Researcher: The target is peptidase S24 from Alphaproteobacteria: MNDGATVWQGDQARRAVRAALEAAGLTLKQASRALGRNDAYLQQYLYRGSPRQLPESLRLRLAAIAGVRADAFLDDDLRALRDDTPAAAIAVPMFDVNATAGGGRMEHDAGANGALAFPAPLLRRITASPADGLRLITMSGDSMAPTLEHGDMVMVDTNRTSPSPPGIFVLDDGVGLVAKRVDAIPNTAPRMLRLSSDNPAYSNYQRRIDQVRVIGRVVWFARSL

The starting design is an 88-residue minibinder: MSPYERLMRALDRALERARDEQYRRNIRRLKEVIRELGPDLITEEHVEFAEEQFRRRIEELGETPYEAGREVVRNLLLYILLEYGGRR

Backbone model:
Amino acid sequence: MNDGATVWQGDQARRAVRAALEAAGLTLKQASRALGRNDAYLQQYLYRGSPRQLPESLRLRLAAIAGVRADAFLDDDLRALRDDTPAAAIAVPMFDVNATAGGGRMEHDAGANGALAFPAPLLRRITASPADGLRLITMSGDSMAPTLEHGDMVMVDTNRTSPSPPGIFVLDDGVGLVAKRVDAIPNTAPRMLRLSSDNPAYSNYQRRIDQVRVIGRVVWFARSL
Amino acid sequence: MSPYERLMRALDRALERARDEQYRRNIRRLKEVIRELGPDLITEEHVEFAEEQFRRRIEELGETPYEAGREVVRNLLLYILLEYGGRR
């Protein structure tokens, strides 16, 4: 018996298979034959790495034979692929402070105007931040046109309040909550921010960083045509 | 008086004077959100947000007290909704 060369014992899927077969009282030969394969099939899988992964049909049948959950023998590669499915959706709350009374309970509801579900992989591509800091709001006004238009659904990442790197932010500029393009002006003391509207009809202005409260970075939008 | 109580009393006074339906809806909605958060989560920062915006909108933008109050309620509601859902 040589245990010193058994590299496959560290693999989570292979450890789960060995444990399940031991608990079920099945030898590798018995389990291989129950799968309809040659007597050495699971020994080769477990100790030779051939195949590198069990085919899905055999993995599911093996889980059934061993009396364990259908996903007990997923490895990290298969688990990552499964997590890309729509079943791993995350709800992002929506807020619209201009919504009219409707839906029966709107005037008494204190929370969101609803939520929009995003596949988790999509949110990870949009931002690295935790999803519980993400908010959807309805854009009002045209100061960021054509980049953001009135009525756009806009995602705000409240985890990202640093004005660097440059981008579009929701912030309190002292007279209201606004969406502006924000750029830190280099070599200023105190640190100065340039607040710009993408619509050239609007004036740009500057504020000291302590004159504003950055609420979050705008990281995504959607528009109905 | 606590920030919670000061804000709630100001909103009660605003509701008595509010004439347009959207403003009234925003006041009621803000009161409900504040009530759900409770006295411990309503801070001096929230009161200062409202009071500074109110003063500056009148003094710098020339808004009437009614116009300023309406905008402050809307902005405070959005501010709290954006902050409340954020996990720390």
């Amino acid at each position: 018996m040589n245990d010193g060369a058994t590299v496959w014992q560290g693999d989570q899927a292979r450890r789960a298979v060995r444990a399940a077969l031991e608990a079920a009282g099945l030898t590798l030969k018995q389990a291989s034959r129950a799968l309809g394969r040659n007597d050495a099939y699971l020994q080769q899988y477990l100790y030779r790495g051939s195949p590198r992964q069990l085919p899905e049909s055999l993995r599911l049948r093996l889980a059934a034979i061993a009396g364990v959950r259908a996903d007990a023998f997923l490895d990290d590669d298969l688990r990552a692929l499964r997590d890309d499915t729509p079943a791993a959706a995350i709800a992002v709350p929506m807020f619209d402070v201009n919504a009219t009374a409707g839906g029966g309970r709107m005037e008494h509801d204190a929370g969101a105007n609803g939520a929009l579900a995003f596949p988790a992989p999509l949110l990870r591509r949009i931002t690295a931040s935790p999803a519980d800091g993400l908010r959807l709001i309805t854009m009002s006004g045209d100061s960021m046109a054509p980049t953001l238009e009135h009525g756009d659904m806009v995602m705000v990442d409240t985890n990202r309040t640093s004005p660097s790197p440059p981008g579009i932010f929701v912030l309190d500029d002292g007279v209201g909550l606004v969406a502006k393009r924000v750029d830190a002006i280099p070599n200023t003391a105190p640190r100065m921010l340039r607040l710009s509207s993408d619509n050239p009809a609007y004036s740009n202005y500057q504020r000291r960083i302590d004159q504003v409260r950055v609420i979050g970075r705008v990281v995504w939008f959607a528009r109905s045509l | 008086m606590s920030p919670y109580e000061r804000l709630m009393r100001a909103l009660d006074r605003a509701l008595e004077r509010a004439r347009d339906e959207q403003y009234r809806r925003n006041i009621r909605r803000l009161k409900e959100v504040i009530r759900e958060l409770g006295p411990d989560l309503i801070t001096e920062e929230h009161v200062e947000f409202a009071e500074e915006q109110f003063r500056r909108r009148i003094e710098e933008l020339g808004e009437t007290p009614y116009e300023a109050g309406r905008e402050v309620v809307r902005n405070l509601l959005l501010y709290i909704l954006l902050e409340y859902g954020g996990r720390r």

Where does it sit?

Modeller: Binder helices 2, 3 and 4 cover a patch of target strands and loops. It includes the hydrophobic F95, V97, V175, L177 and I215, and the charged R135, D172 and R213. All structures and binding outcomes here are computer predictions, not measurements. Each variant is compared with the parent sequence, the best design so far.

Researcher: Take E32N+E36K. Both glutamates lie in helix 2, against target A110. In your view, is predicted affinity pushed up or down?

Modeller: Neither, it seems, so the parent stays. N32 has no steady partner, and K36 only grazes target E107 and A110. The original contacts probably contribute little.

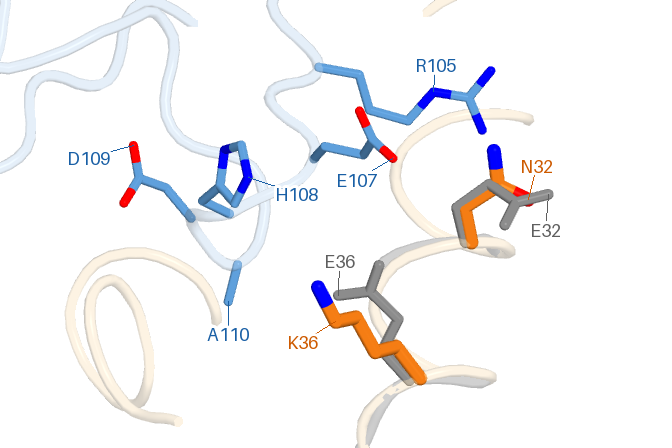
E32N+E36K near target R105, E107 and A110, with old side chains gray, new ones orange and target residues blue. Here and below, any dashes link polar atoms that lie close in one sampled model; the text counts only contacts that most of the models share.

Researcher: Y84, in helix 4, just brushes target R135. Predicted gain, loss or no change from Y84R?

Modeller: Loss. R84 also just brushes R135. Binder L61 gains contact with target V175, but binder G85 loses its backbone hydrogen bond to R135. A positive charge so near that arginine may unsettle the helix end.

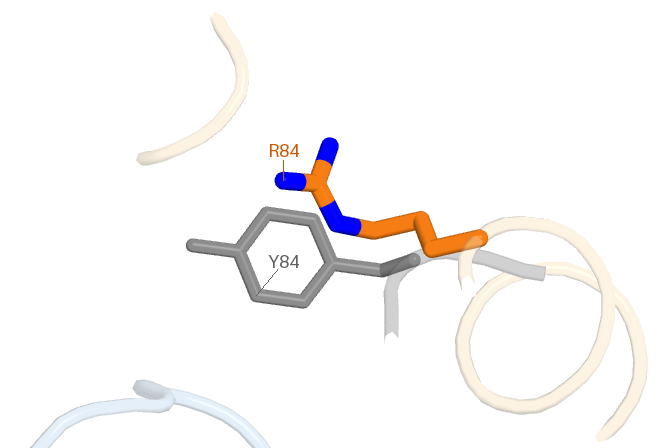
Y84R, with no target residue close enough to draw.

Researcher: R74, also in helix 4, rests on target V97. Characterise the expected effect of R74M on binding.

Modeller: Very unfavourable: the binder no longer has a reliable modelled position. Methionine would seem to suit a valine neighbour, so the contact alone doesn't explain this. The arginine's charged tip may help the binder's own fold.

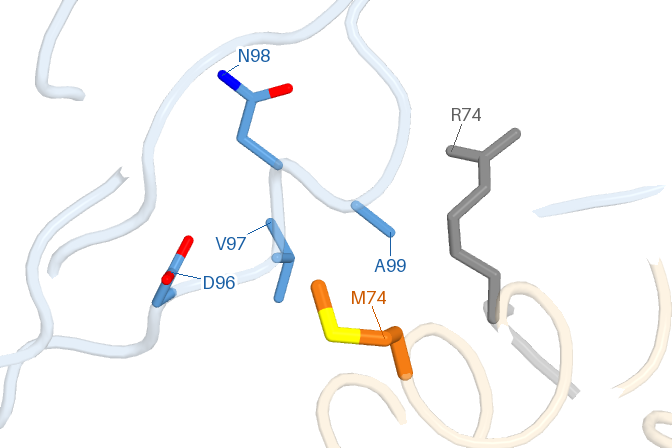
R74M beside target D96, V97, N98 and A99.

Researcher: E45 in helix 3 forms a salt bridge with target R213, and L77 in helix 4 touches target V97. Does E45L+L77M raise, lower or preserve predicted binding?

Modeller: Lowers it sharply, leaving no trustworthy arrangement of the complex. Leucine cannot form the salt bridge, and methionine changes the fit against V97. Either could be responsible.

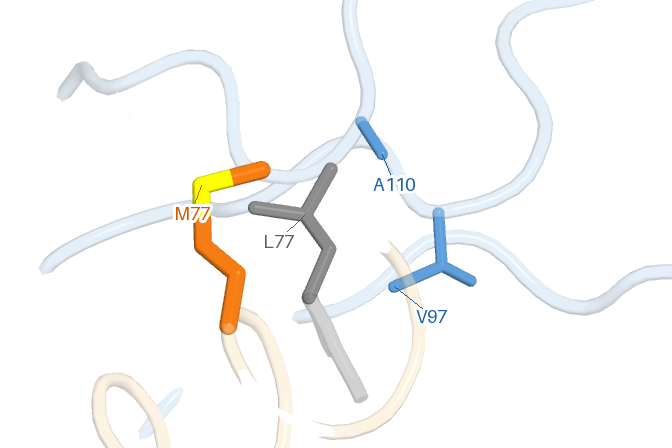
L77M near target V97 and A110.

Researcher: Q53 in helix 3 hydrogen-bonds to target D172 and touches V175. N75 in helix 4 skims target V175, G176 and L177. Does Q53D+N75K move modelled affinity up or down?

Modeller: Far down, and the docking becomes uncertain. Aspartate replaces a hydrogen-bond donor with a negative charge facing D172, while lysine brings charge to a largely nonpolar spot. Both are plausible causes.

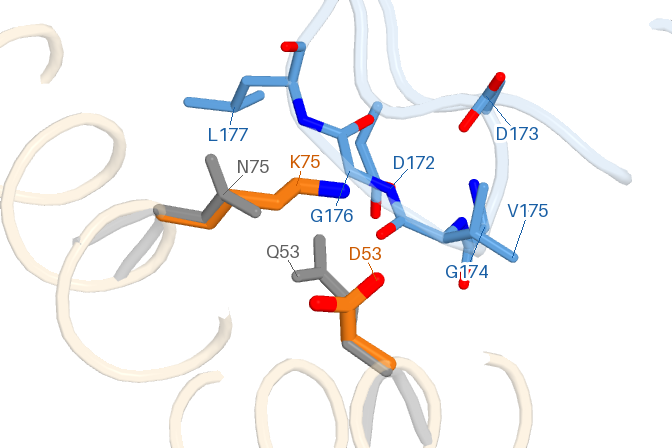
Q53D+N75K laid onto the parent's pose, beside target D172, V175, G176 and L177.

Researcher: F49 in helix 3 lies against target D172. L82 in helix 4 contacts target R135 and I215, and its backbone hydrogen-bonds to R135. Computed gain, loss or no change from F49L+L82G?

Modeller: A large loss, with no dependable placement. Glycine removes a hydrophobic side chain and tends to loosen helices, so I suspect L82G, though it isn't isolated here.

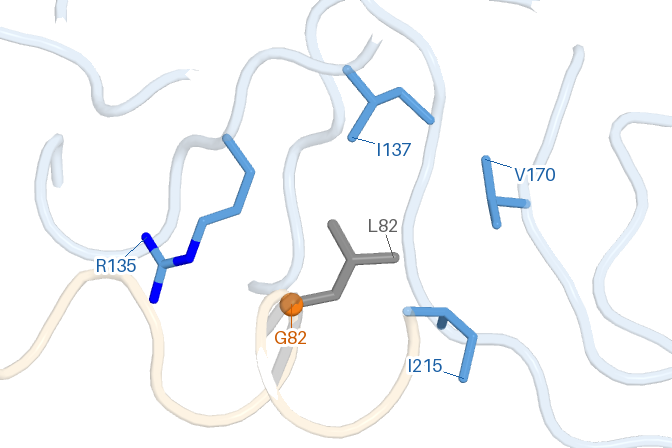
L82G laid onto the parent's pose, near target R135, I137, V170 and I215.

Researcher: R56 in helix 3 touches target G174 and V175 and sits close to target R207. With F49 still against D172, how would you characterise F49M+R56A?

Modeller: Favourable: predicted binding improves, and this becomes the parent sequence. M49 reaches target D172 and R213, while A56 keeps the V175 contact. Binder E52 gains a salt bridge to R213, Q53 meets target G176, and L61 meets V175. Removing repulsion from R207 and fitting a flexible side chain at 49 may let helix 3 settle better, but neither swap can take the credit alone.

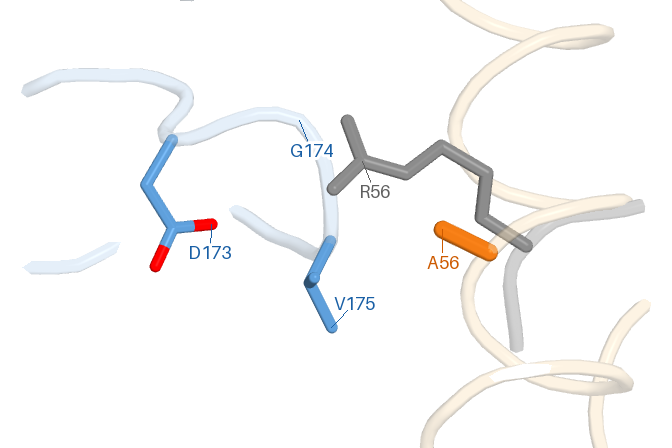
R56A beside target D173, G174 and V175.

Researcher: R57 in helix 3 hydrogen-bonds to the backbone of target V175. Y79 in helix 4 covers target L177, R213 and I215. Is R57L+Y79L expected to raise, lower or preserve binding?

Modeller: Lower it greatly; no convincing complex emerges. Leucine cannot supply the arginine's hydrogen bond, and it offers less surface than tyrosine. Either loss might matter.

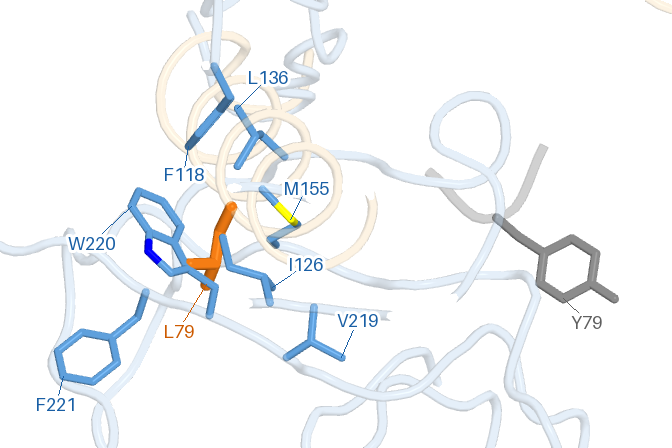
Y79L laid onto the parent's pose, with target F118, I126, L136, M155 and W220 among the residues drawn.

Researcher: What about L77M alone, where leucine touches target V97? Does predicted affinity go up or down?

Modeller: Down. M77 still touches V97, so branched leucine perhaps fits more snugly. The milder setback suggests E45L contributed to the earlier collapse, although the parent has since changed.

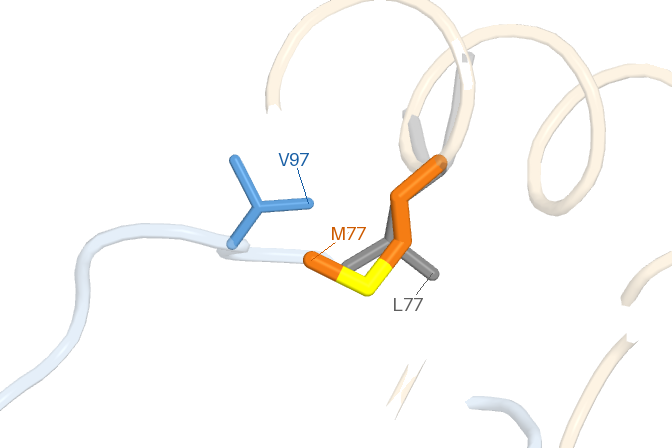
L77M beside target V97.

Researcher: R29 in helix 2 hydrogen-bonds to target N113 and the backbones of D96 and G111, and touches G104. Y84 grazes target A110 and R135. Modelled gain, loss or no change from R29N+Y84N?

Modeller: Essentially no change, so the parent stays. N29 gives up those bonds and rests on target M106, N84 grazes R135, and binder L82 picks up target F95. The arginine's bonds may be worth less than they look, or the new packing may compensate.

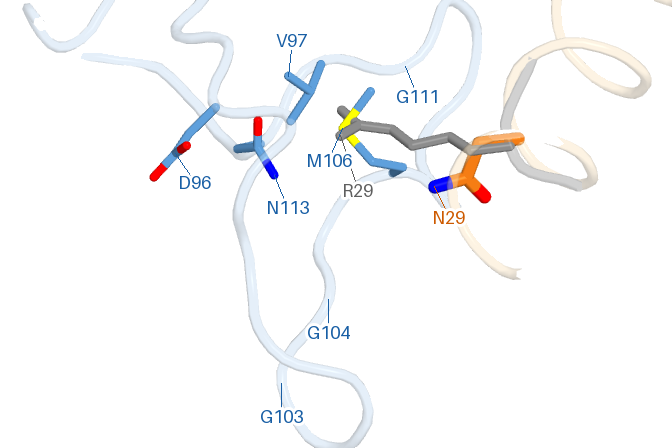
R29N among target D96, G104, M106, G111 and N113.

Researcher: V33 in helix 2 has no lasting target contact, while L82 sits against target R135, I137 and I215. Characterise the prediction for V33A+L82F.

Modeller: Unfavourable: binding suffers. F82 keeps those neighbours and adds target V156, V170 and L177, and A33 skims target A110. Binder E32 and R57 gain some packing, but E45 and Y79 lose theirs against target R213. The ring may shift the binder, or alanine may weaken its core. More contacts need not mean a better fit.

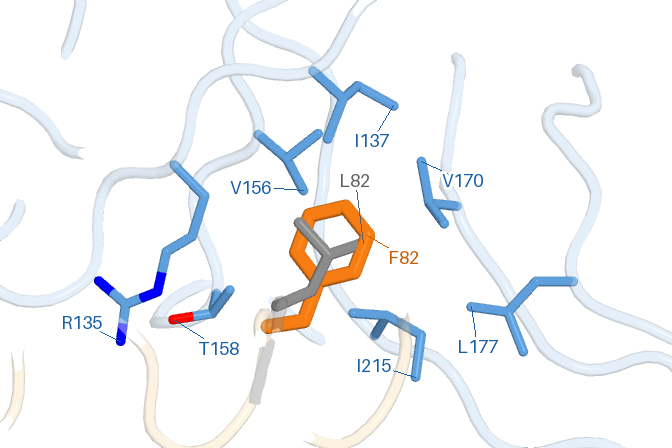
L82F among target R135, I137, V156, V170, L177 and I215.

Researcher: E83 in helix 4 makes only glancing contact with target R135. Does E83K raise, lower or preserve computed binding?

Modeller: Raises it, and E83K joins the parent sequence. K83 lies against target I215, and binder L82 gains target F95. Lysine's long hydrocarbon stem probably extends the hydrophobic packing. Charge attraction to R135 would have favoured glutamate, so shape seems the likelier reason.

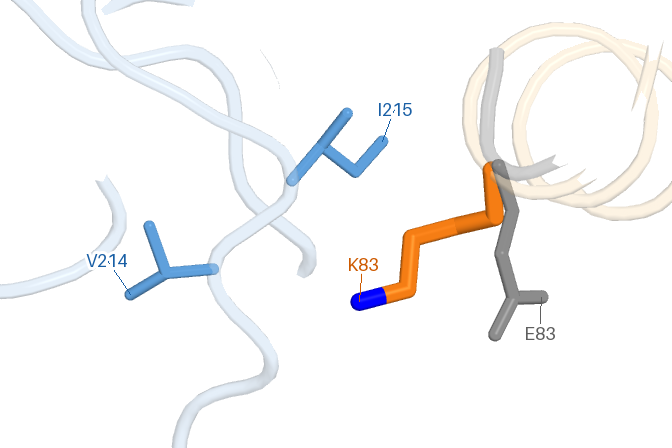
E83K beside target V214 and I215.

Researcher: N75 now rests on target G176 and L177, and L82 on target F95, R135, I137 and I215. Would N75I+L82F push predicted affinity up or down?

Modeller: Steeply down, with the binder's position left in doubt. Branched isoleucine may crowd the target loop and phenylalanine the hydrophobic patch. Both variants containing F82 fare poorly, but each carries another swap.

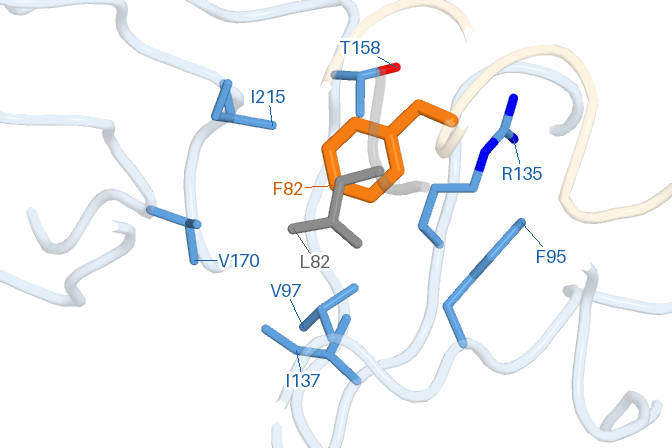
L82F near target F95, V97, R135, I137, V170 and I215.

Researcher: E45 touches target R213 and forms a salt bridge with it. Expected gain, loss or no change from E45W?

Modeller: Loss. W45 still lies against R213, but the salt bridge is gone. Binder E36 gains target A110, and K83 hydrogen-bonds to the backbone of target V214, apparently without making up for it. Together with E45L, this suggests the position needs its negative charge.

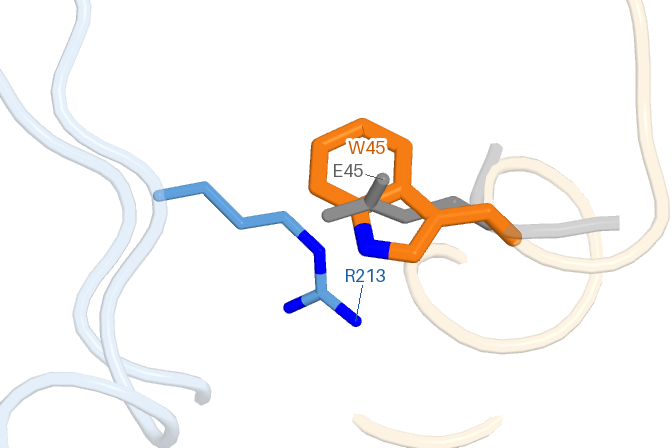
E45W beside target R213.

Researcher: L78 in helix 4 contacts target V97 and L177. How do the predictions characterise L78I?

Modeller: As unfavourable. I78 keeps both neighbours, yet binder N26 loses its hydrogen bond to the V97 backbone, R74 leaves V97, and Q22 leaves target N98. Branching nearer the backbone may alter how that target loop sits against the binder.

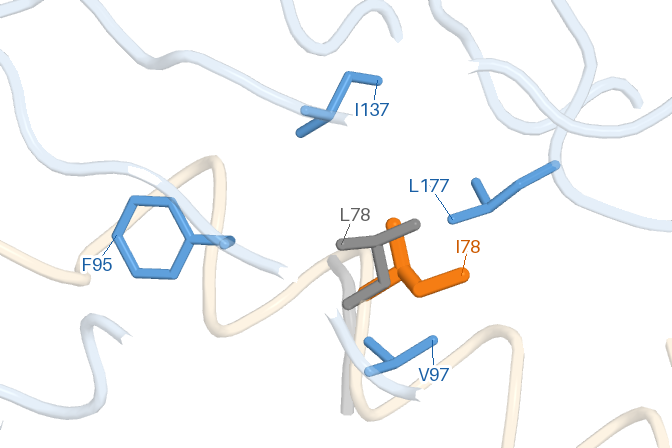
L78I among target F95, V97, I137 and L177.

Researcher: E48 in helix 3 only skims target R213. Does E48N raise, lower or preserve modelled binding?

Modeller: Roughly preserves it, and the parent is retained. N48 skims R213 too. Binder E45 and E52 already pair with that arginine, so this outlying charge is probably dispensable.

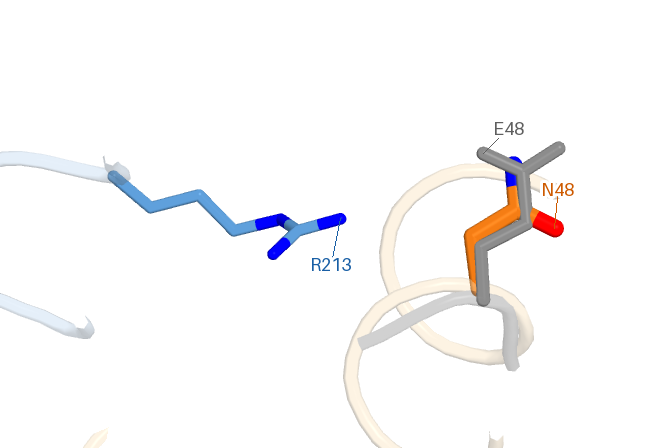
E48N near target R213.

Researcher: In this parent, E36 forms a salt bridge with target R105 and sits near the like-charged D109. L78 contacts target V97 and L177. Is predicted affinity up or down with E36Y+L78V?

Modeller: Down. Y36 trades the salt bridge for contact with target A110. V78 keeps its neighbours, but binder Q22 and N26 lose their hydrogen bonds to the V97 backbone, and Q22 leaves target N98. The resemblance to L78I points toward valine's branching, though E36Y may contribute.

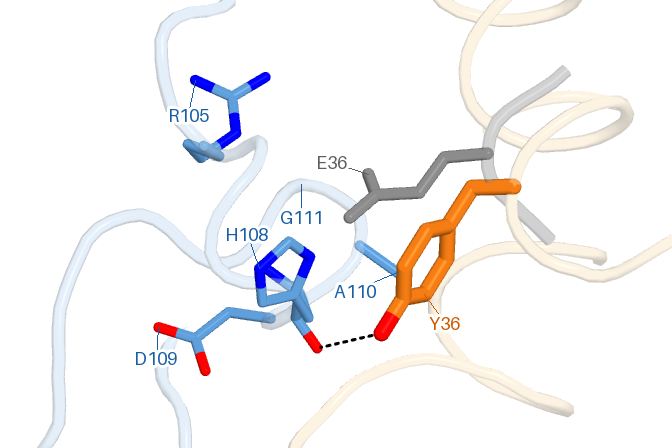
E36Y near target R105, D109 and A110.

Researcher: Which design comes out best overall?

Modeller: The one carrying F49M+R56A+E83K, which has a confidently modelled interface and is predicted to bind far better than the start: MSPYERLMRALDRALERARDEQYRRNIRRLKEVIRELGPDLITEEHVEMAEEQFRARIEELGETPYEAGREVVRNLLLYILLKYGGRR

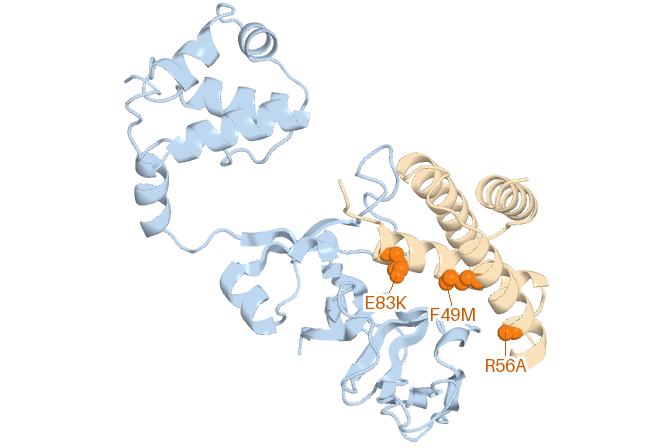
The final complex, with the target pale blue, the binder pale orange and side chains that differ from the start as orange spheres.

Researcher: So what does this target want from a binder?

Modeller: The predictions favour leucines at binder positions 77, 78 and 82, against target V97, L177, F95 and I215, with R74, N75, Y79 and K83 alongside. In helix 3, they favour acidic E45 and E52 facing target R213, hydrogen-bond donors Q53 and R57 facing D172 and the V175 backbone, and flexible M49 together with small A56. Binder Q22 and N26 hold the target V97 backbone, while positions 29, 32 and 48 appear more forgiving.

They disfavour methionine at 74 or 77, branching near the backbone at 78, hydrophobic replacements at 45 and arginine at 84. Changes at 53, 57, 75, 79 and 82 also look risky, though that evidence comes only from paired swaps.